The target is the SlyA protein.

Target sequence: MNTLLADEGISYRQMQVLAWLAMEGDQSQADLSRCMGVEPPTVVSVIDRMERDGLIERKACPDDRRKRIISPTERALPVWERIIGCAKRINQRATKGLTKSEIATLRSLLERVHTNLEGD

Starting binder: RPSRSSRVVAMLLALLRFEELEERSSDPEVVYRAKGAALNAFFAAREGGPRGERIVRRAFRYLRRELA

This is the structural model for those sequences.
């Protein structure tokens, strides 16, 4: 995944930021650091680059003026679509030669295996 | 057996759930959030560790509710 996305100019950390914003909505830099499991200076560097490129914007948090809330811009949409396209290509390679019925069965079986391995 | 095997299973499952979203969902906002969850599960499974495992569980719980 990283090699294909690097060819398209999308960094791994930028993909993570966009995915978290999609799943959880607008978040602070501290929240993103915790979600992504990276140190705050690393998150700041990634966010600074994305802001420079117009992919995200920073807003002041109403409750704490020292906090900044991160949200994606409309310019992030083409980047998001490229990320989606890469995921589709990986999926197509992984399931090459399988019918839709076989893919549905595989998904169901993997869900069962994953649940067993979770230990719940 | 090891967390490595669990990570590979989770990564593949995340990709297959991603494909399912392309086929089944009709609400654009739900699809957007669910694709985020699927990608987060994939990335977190790849990274591993206790934090990665918690993220994978959270993301798959979300996906199971939305795709059920």

All structures and binding outcomes described here were computed from models of the complex, and none was measured.

## Round 1: Y62T

Tyr62, in the binder's third helix, had no stable contact with the target. Y62T was predicted to strengthen binding and became the current lead. Threonine grazed target Met23, which binder Arg58 now also reached, so a smaller residue may have let the helix settle closer.

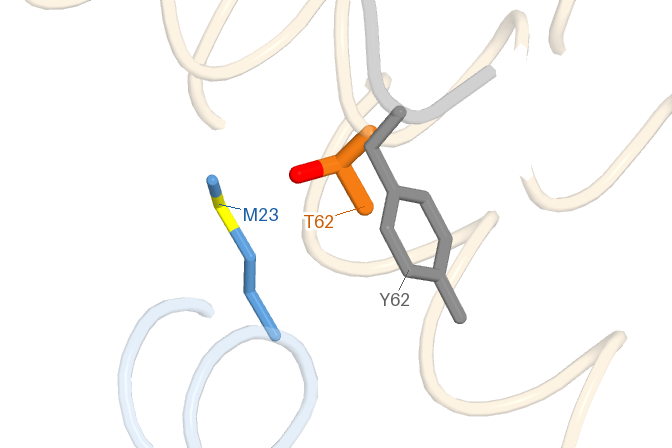
Y62T beside target Met23, with the old side chain in gray, the new one in orange and target residues in blue. In every panel, a dashed line is a polar contact in that particular model; the text follows the consensus of the predictions, so the two can differ.

## Round 2: S25T

Binder Ser25, a loop residue, made no lasting target contact. S25T left predicted binding essentially unchanged and was not kept. Threonine also stayed clear of the target.

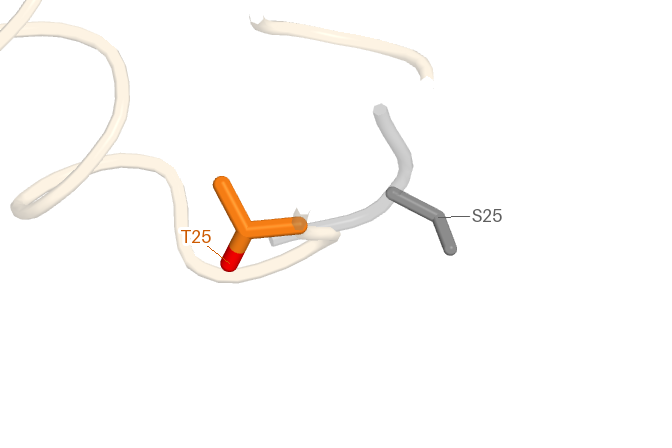
S25T, with no target residue near enough to be drawn.

## Round 3: T62W

T62W replaced the threonine that grazed target Met23. It underperformed the current lead in silico. Tryptophan lay more fully against Met23, but binder Leu15 lost its backbone hydrogen bond to target Asn91, and binder Phe43 left target Met1. A large ring here may have shifted the binder.

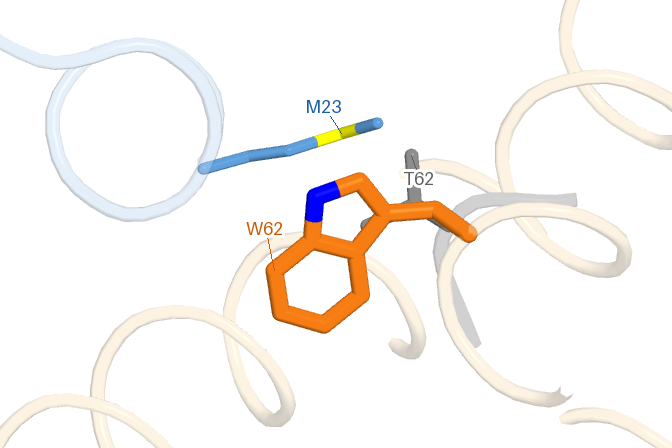
T62W beside target Met23.

## Round 4: F18Y

Phe18, in the binder's first helix, rested against target Ile84 and Ala87. F18Y was predicted to weaken binding and was dropped. Tyrosine kept these contacts and added target Lys88, but its hydroxyl may have been costly to bury in a largely nonpolar patch.

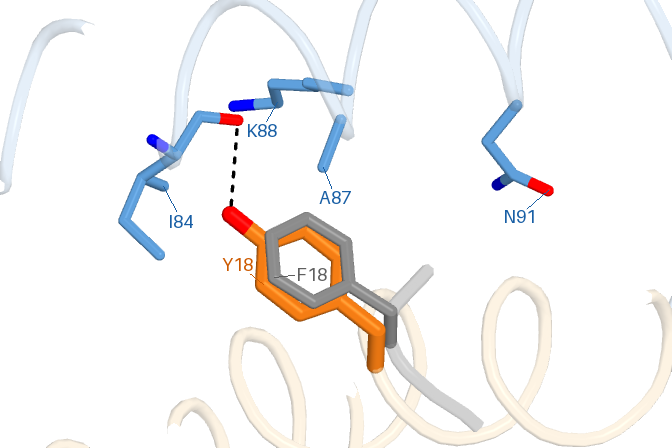
F18Y among target Ile84, Ala87, Lys88 and Asn91.

## Round 5: R51H

Arg51, in the binder's third helix, hydrogen-bonded to the backbone of target Arg34 and touched Gly37. R51H performed about as well in silico, and the current lead stood. Histidine bonded to the backbone of target Cys35 and Gly37 and met Met36, apparently an even exchange.

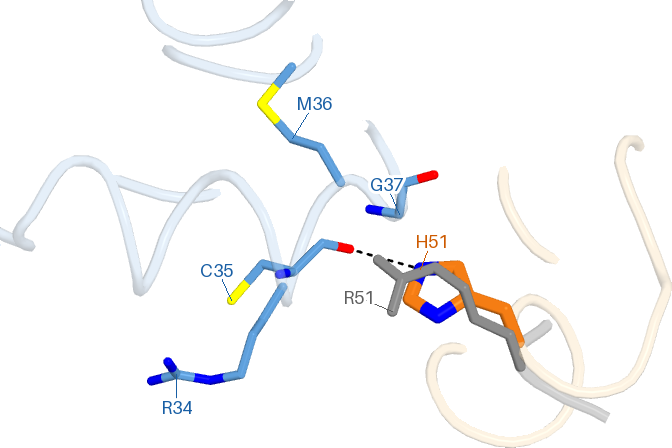
R51H near target Arg34, Cys35, Met36 and Gly37.

## Round 6: Y32I, R58H, F60Y

Y32I altered a second-helix residue touching target Ala22 and Trp80. In the third helix, R58H replaced an arginine that contacted target Met23 and formed a salt bridge with Glu24, while F60Y changed a ring lying against target His114. The set was predicted to destabilize the complex severely and was discarded.

Isoleucine lost Trp80, histidine traded the salt bridge for a hydrogen bond, and tyrosine gained a hydrogen bond to target Glu111. The lost aromatic packing and ion pair were plausible causes, though no mutation was tested alone.

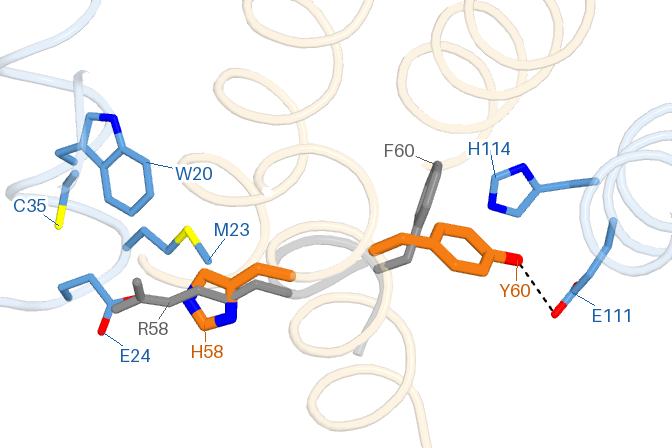
R58H and F60Y with target Trp20, Met23, Glu24, Cys35, Glu111 and His114.

## Round 7: L15M, K35E, T62V

L15M changed a first-helix leucine that met target Ile90 and Asn91, K35E a second-helix lysine against target Ile84, and T62V the threonine near target Met23. Together they underperformed in silico and were not kept.

Methionine gained target Ala87 but lost Ile90 and the backbone hydrogen bond to Asn91. Glutamate hydrogen-bonded to target Trp80, and valine leaned on Met23. The losses at position 15 may have outweighed these gains, but the effects could not be separated.

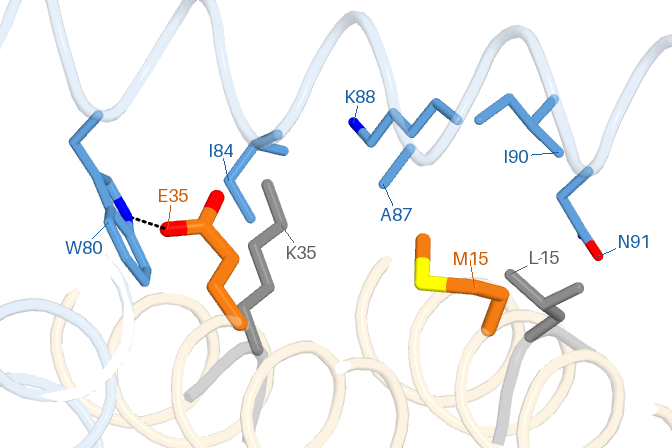
L15M and K35E with target Trp80, Ile84, Ala87, Lys88, Ile90 and Asn91.

## Round 8: R17Y

Arg17, in the binder's first helix, formed a salt bridge with target Glu111 but also lay against the positively charged target Arg107. R17Y was predicted to stabilize the complex and became the current lead. Tyrosine kept the Arg107 contact and hydrogen-bonded to Glu111. Relief of charge repulsion probably outweighed the lost salt bridge.

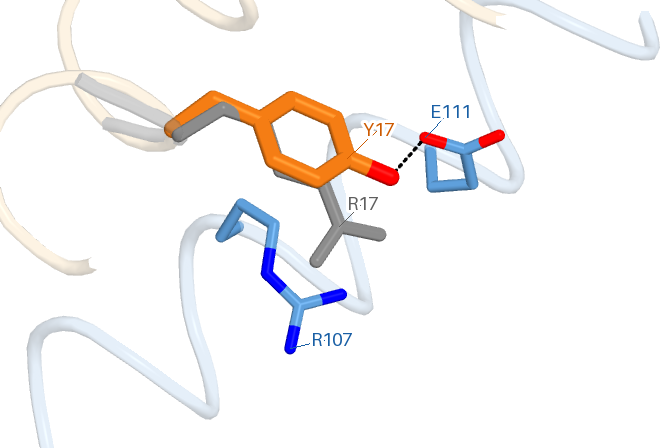
R17Y beside target Arg107 and Glu111.

## Round 9: F18Y

F18Y was tested in the updated lead, where binder Phe18 touched target Ile84, Ala87 and Lys88. Predicted binding weakened sharply, and phenylalanine stayed. Tyrosine lost Ala87, while hydrogen bonding between binder Glu19 and target Asn91 and the salt bridge between binder Arg64 and target Glu111 disappeared. As in round 4, the site seemed to accommodate a hydroxyl poorly.

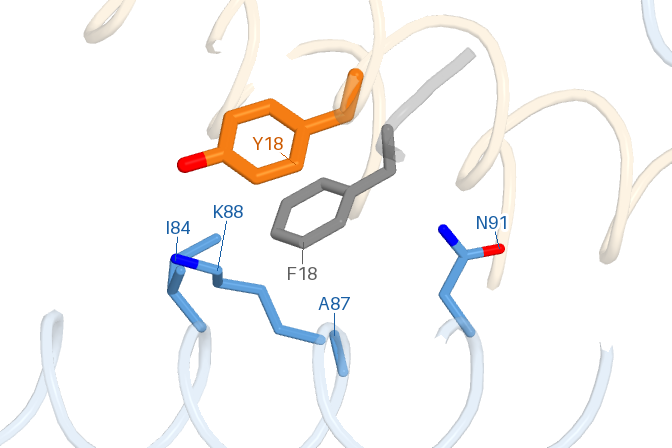
F18Y in the updated lead, among target Ile84, Ala87, Lys88 and Asn91.

## Round 10: F42E

Phe42, in the binder's second helix, had no persistent target contact in the current lead. F42E was predicted to destabilize the complex and was set aside. Glutamate made no stable contact either, so local contacts did not explain the result. The effect may have been indirect, since binder Leu15 and Glu19 lost their hydrogen bonds to target Asn91.

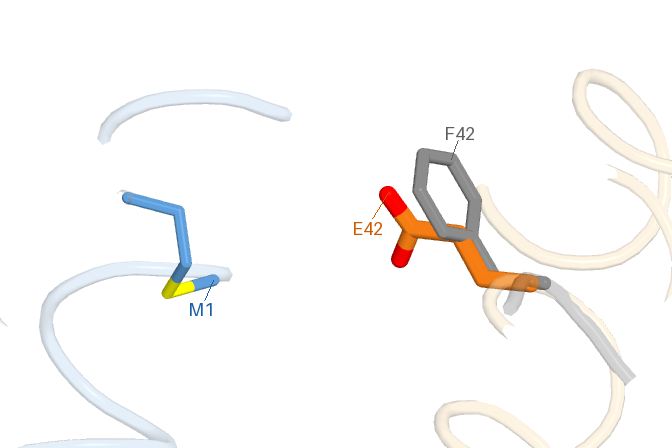
F42E near target Met1.

## Round 11: K35F

Binder Lys35 lay against target Ile84. K35F made little difference to predicted binding and was not adopted. The ring reached both Ile84 and target Lys88, but binder Leu39 lost target Ala19 and binder Glu20 lost packing with target Arg107, perhaps offsetting the gain.

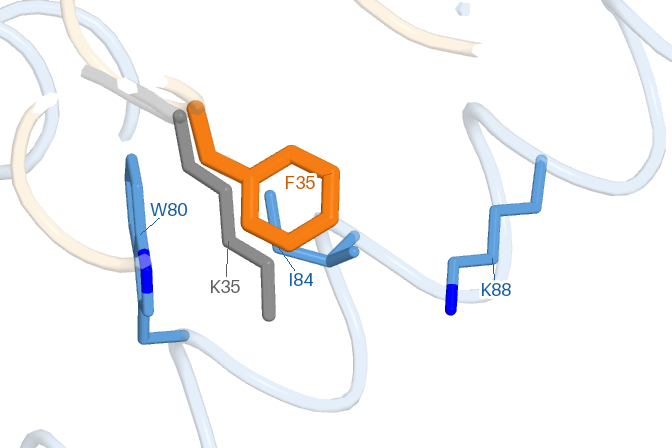
K35F near target Trp80, Ile84 and Lys88.

## Round 12: S6R

Ser6, early in the binder's first helix, touched target Leu117. With S6R, predicted stability was about the same, and the current lead remained. Arginine extended to target Glu118 without forming a salt bridge, suggesting that extra length offered little here.

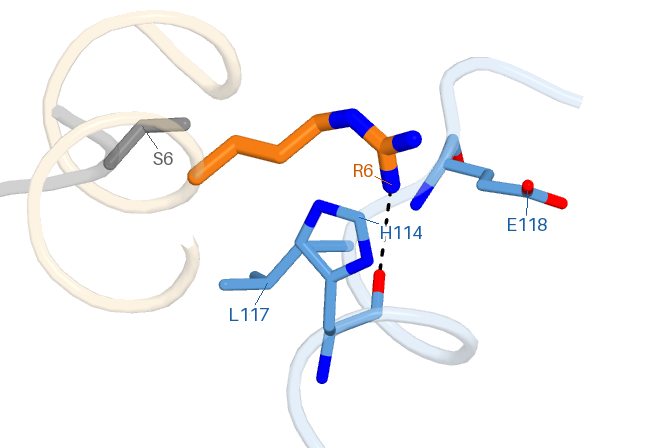
S6R near target His114, Leu117 and Glu118.

## Round 13: E20Y

Binder Glu20, in a loop, contacted target Ala104 and formed a salt bridge with target Arg107. E20Y roughly matched the current lead in silico and was not retained. Tyrosine kept only packing with Arg107. New contacts of binder Leu39 with target Ile83 and Ile84 may have compensated.

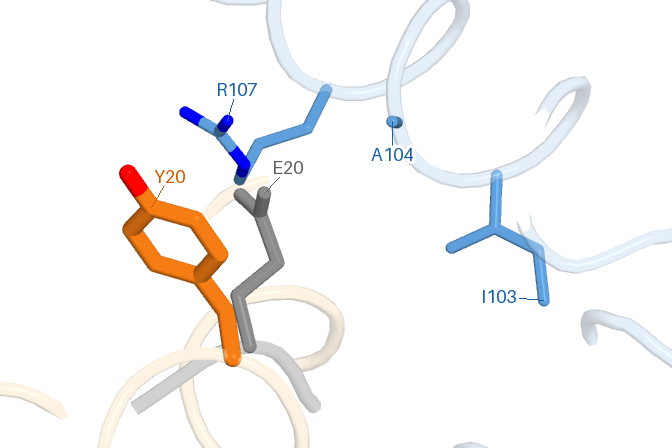
E20Y near target Ile103, Ala104 and Arg107.

## Round 14: R57H

Arg57, in the binder's third helix, rested on target Glu118. R57H neither strengthened nor weakened predicted binding appreciably, so arginine stayed. Histidine only brushed Glu118, implying that this contact contributed little.

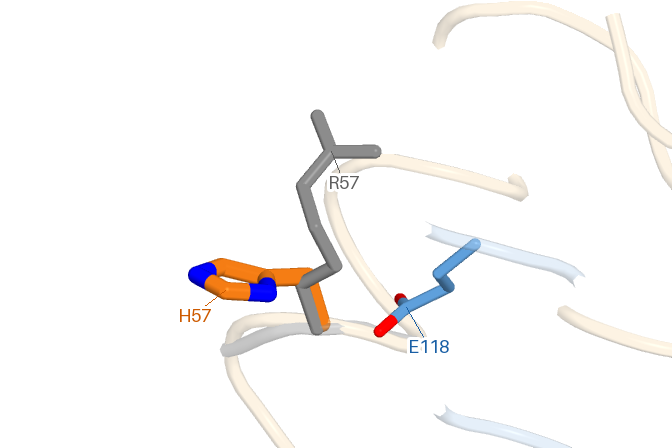
R57H beside target Glu118.

## Round 15: G36F

Gly36, in the binder's second helix, lightly touched target Ala19, Ala22, Met23 and Trp80. G36F greatly underperformed in silico and was discarded. Phenylalanine pressed against all of these and target Ile84, while binder Val9 lost target Leu117 and binder Glu19 its hydrogen bond to target Asn91. The ring probably crowded a spot where glycine let the helices approach closely.

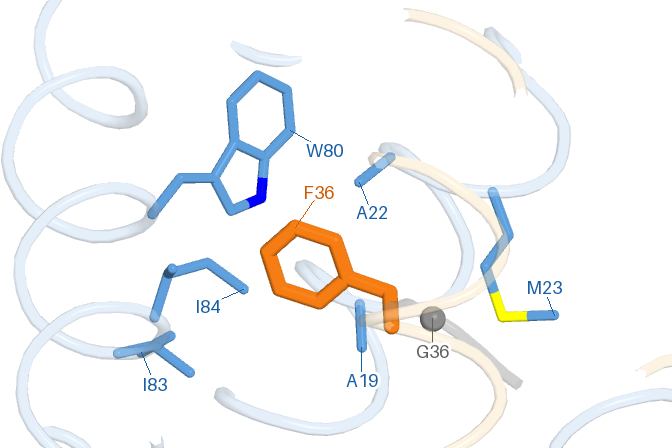
G36F among target Ala19, Ala22, Met23, Trp80, Ile83 and Ile84.

## Round 16: S6A, Y17Q, R46T

S6A changed the serine against target Leu117, Y17Q the tyrosine engaging target Arg107 and Glu111, and R46T a second-helix arginine that skimmed target Asn2. The combination was predicted to strengthen binding and became the current lead.

Alanine retained Leu117, glutamine only grazed Arg107, and threonine had no stable contact. Binder Glu20 formed a new salt bridge with target Lys100. Position 17 remained uncharged, consistent with round 8, but the gain could not be assigned to any one mutation.

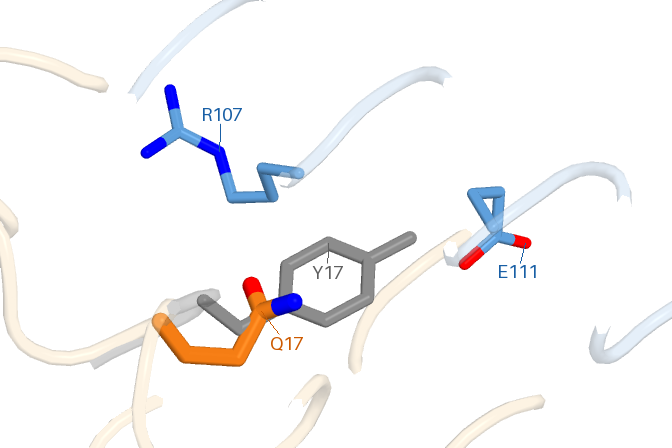
Y17Q beside target Arg107 and Glu111.

## Round 17: F43L, R51Q, R64K

F43L altered a second-helix ring contacting target Met1, Tyr12 and Met15. In the third helix, R51Q replaced an arginine hydrogen-bonded to the backbone of target Cys35, and R64K one that brushed target Glu111. A large loss of stability was predicted, and the set was dropped.

Leucine lost Met1 while gaining target Gln16 and a backbone hydrogen bond to Tyr12. Glutamine lost the Cys35 bond, and lysine made no lasting contact. Binder Leu15 and Phe18 also lost target Ile90 and Ala87, respectively, so poorer packing may have spread across the interface. Individual contributions remained unresolved.

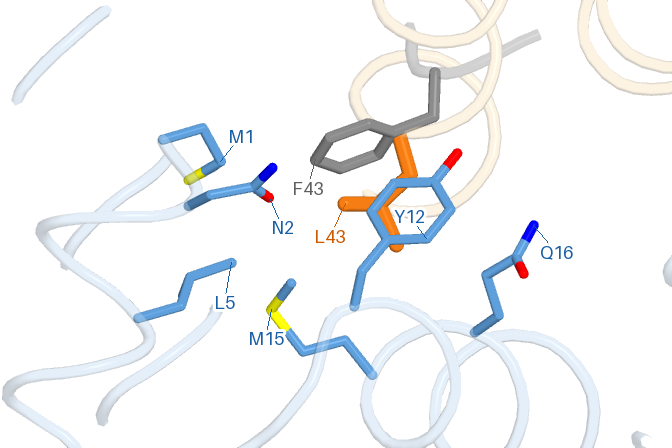
F43L among target Met1, Asn2, Leu5, Tyr12, Met15 and Gln16.

## Final design

The best design came from round 16 and carried S6A, R17Q, R46T and Y62T relative to the start. It far outperformed the starting binder in silico, and its interface was modeled with confidence.

Final binder: RPSRSARVVAMLLALLQFEELEERSSDPEVVYRAKGAALNAFFAATEGGPRGERIVRRAFRTLRRELA

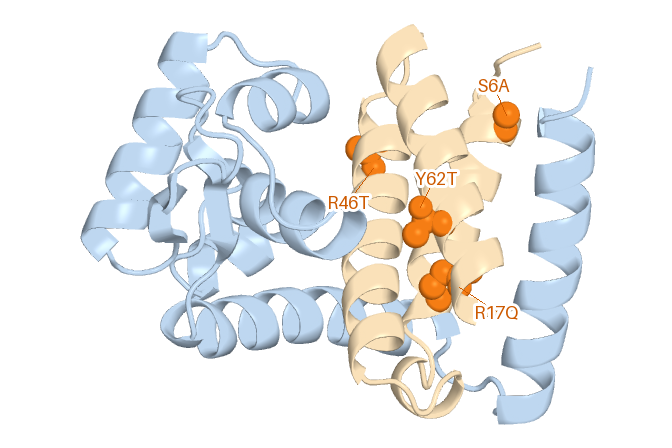
The final complex, with the target in pale blue, the binder in pale orange and side chains that differ from the start as orange spheres.

## What the predictions favored

The modeled interface rested largely on nonpolar side chains. Binder Val9, Leu13 and Leu16 covered the target helix from Leu106 to Leu117, while binder Leu15 and Phe18 met the stretch from Ile84 to Asn91. Binder Tyr32 and Leu39 engaged target Trp80, and binder Phe43 met target Met1, Tyr12 and Met15. At the polar contacts, binder Glu20, Glu22 and Arg58 paired with target Lys100, Lys88 and Glu24, respectively, and binder Arg51 bonded to the target backbone.

The predictions favored phenylalanine over tyrosine at binder position 18, glycine at 36, a small residue such as threonine at 62, and an uncharged residue at 17, beside target Arg107. They disfavored large rings at 36 and 62 and glutamate at 42. Keeping Leu15, Tyr32, Phe43 and Arg58 appeared prudent, although these were changed only in combinations. Positions 6, 20, 25, 35, 51 and 57 tolerated the single mutations tried, and added contacts alone did not reliably strengthen predicted binding.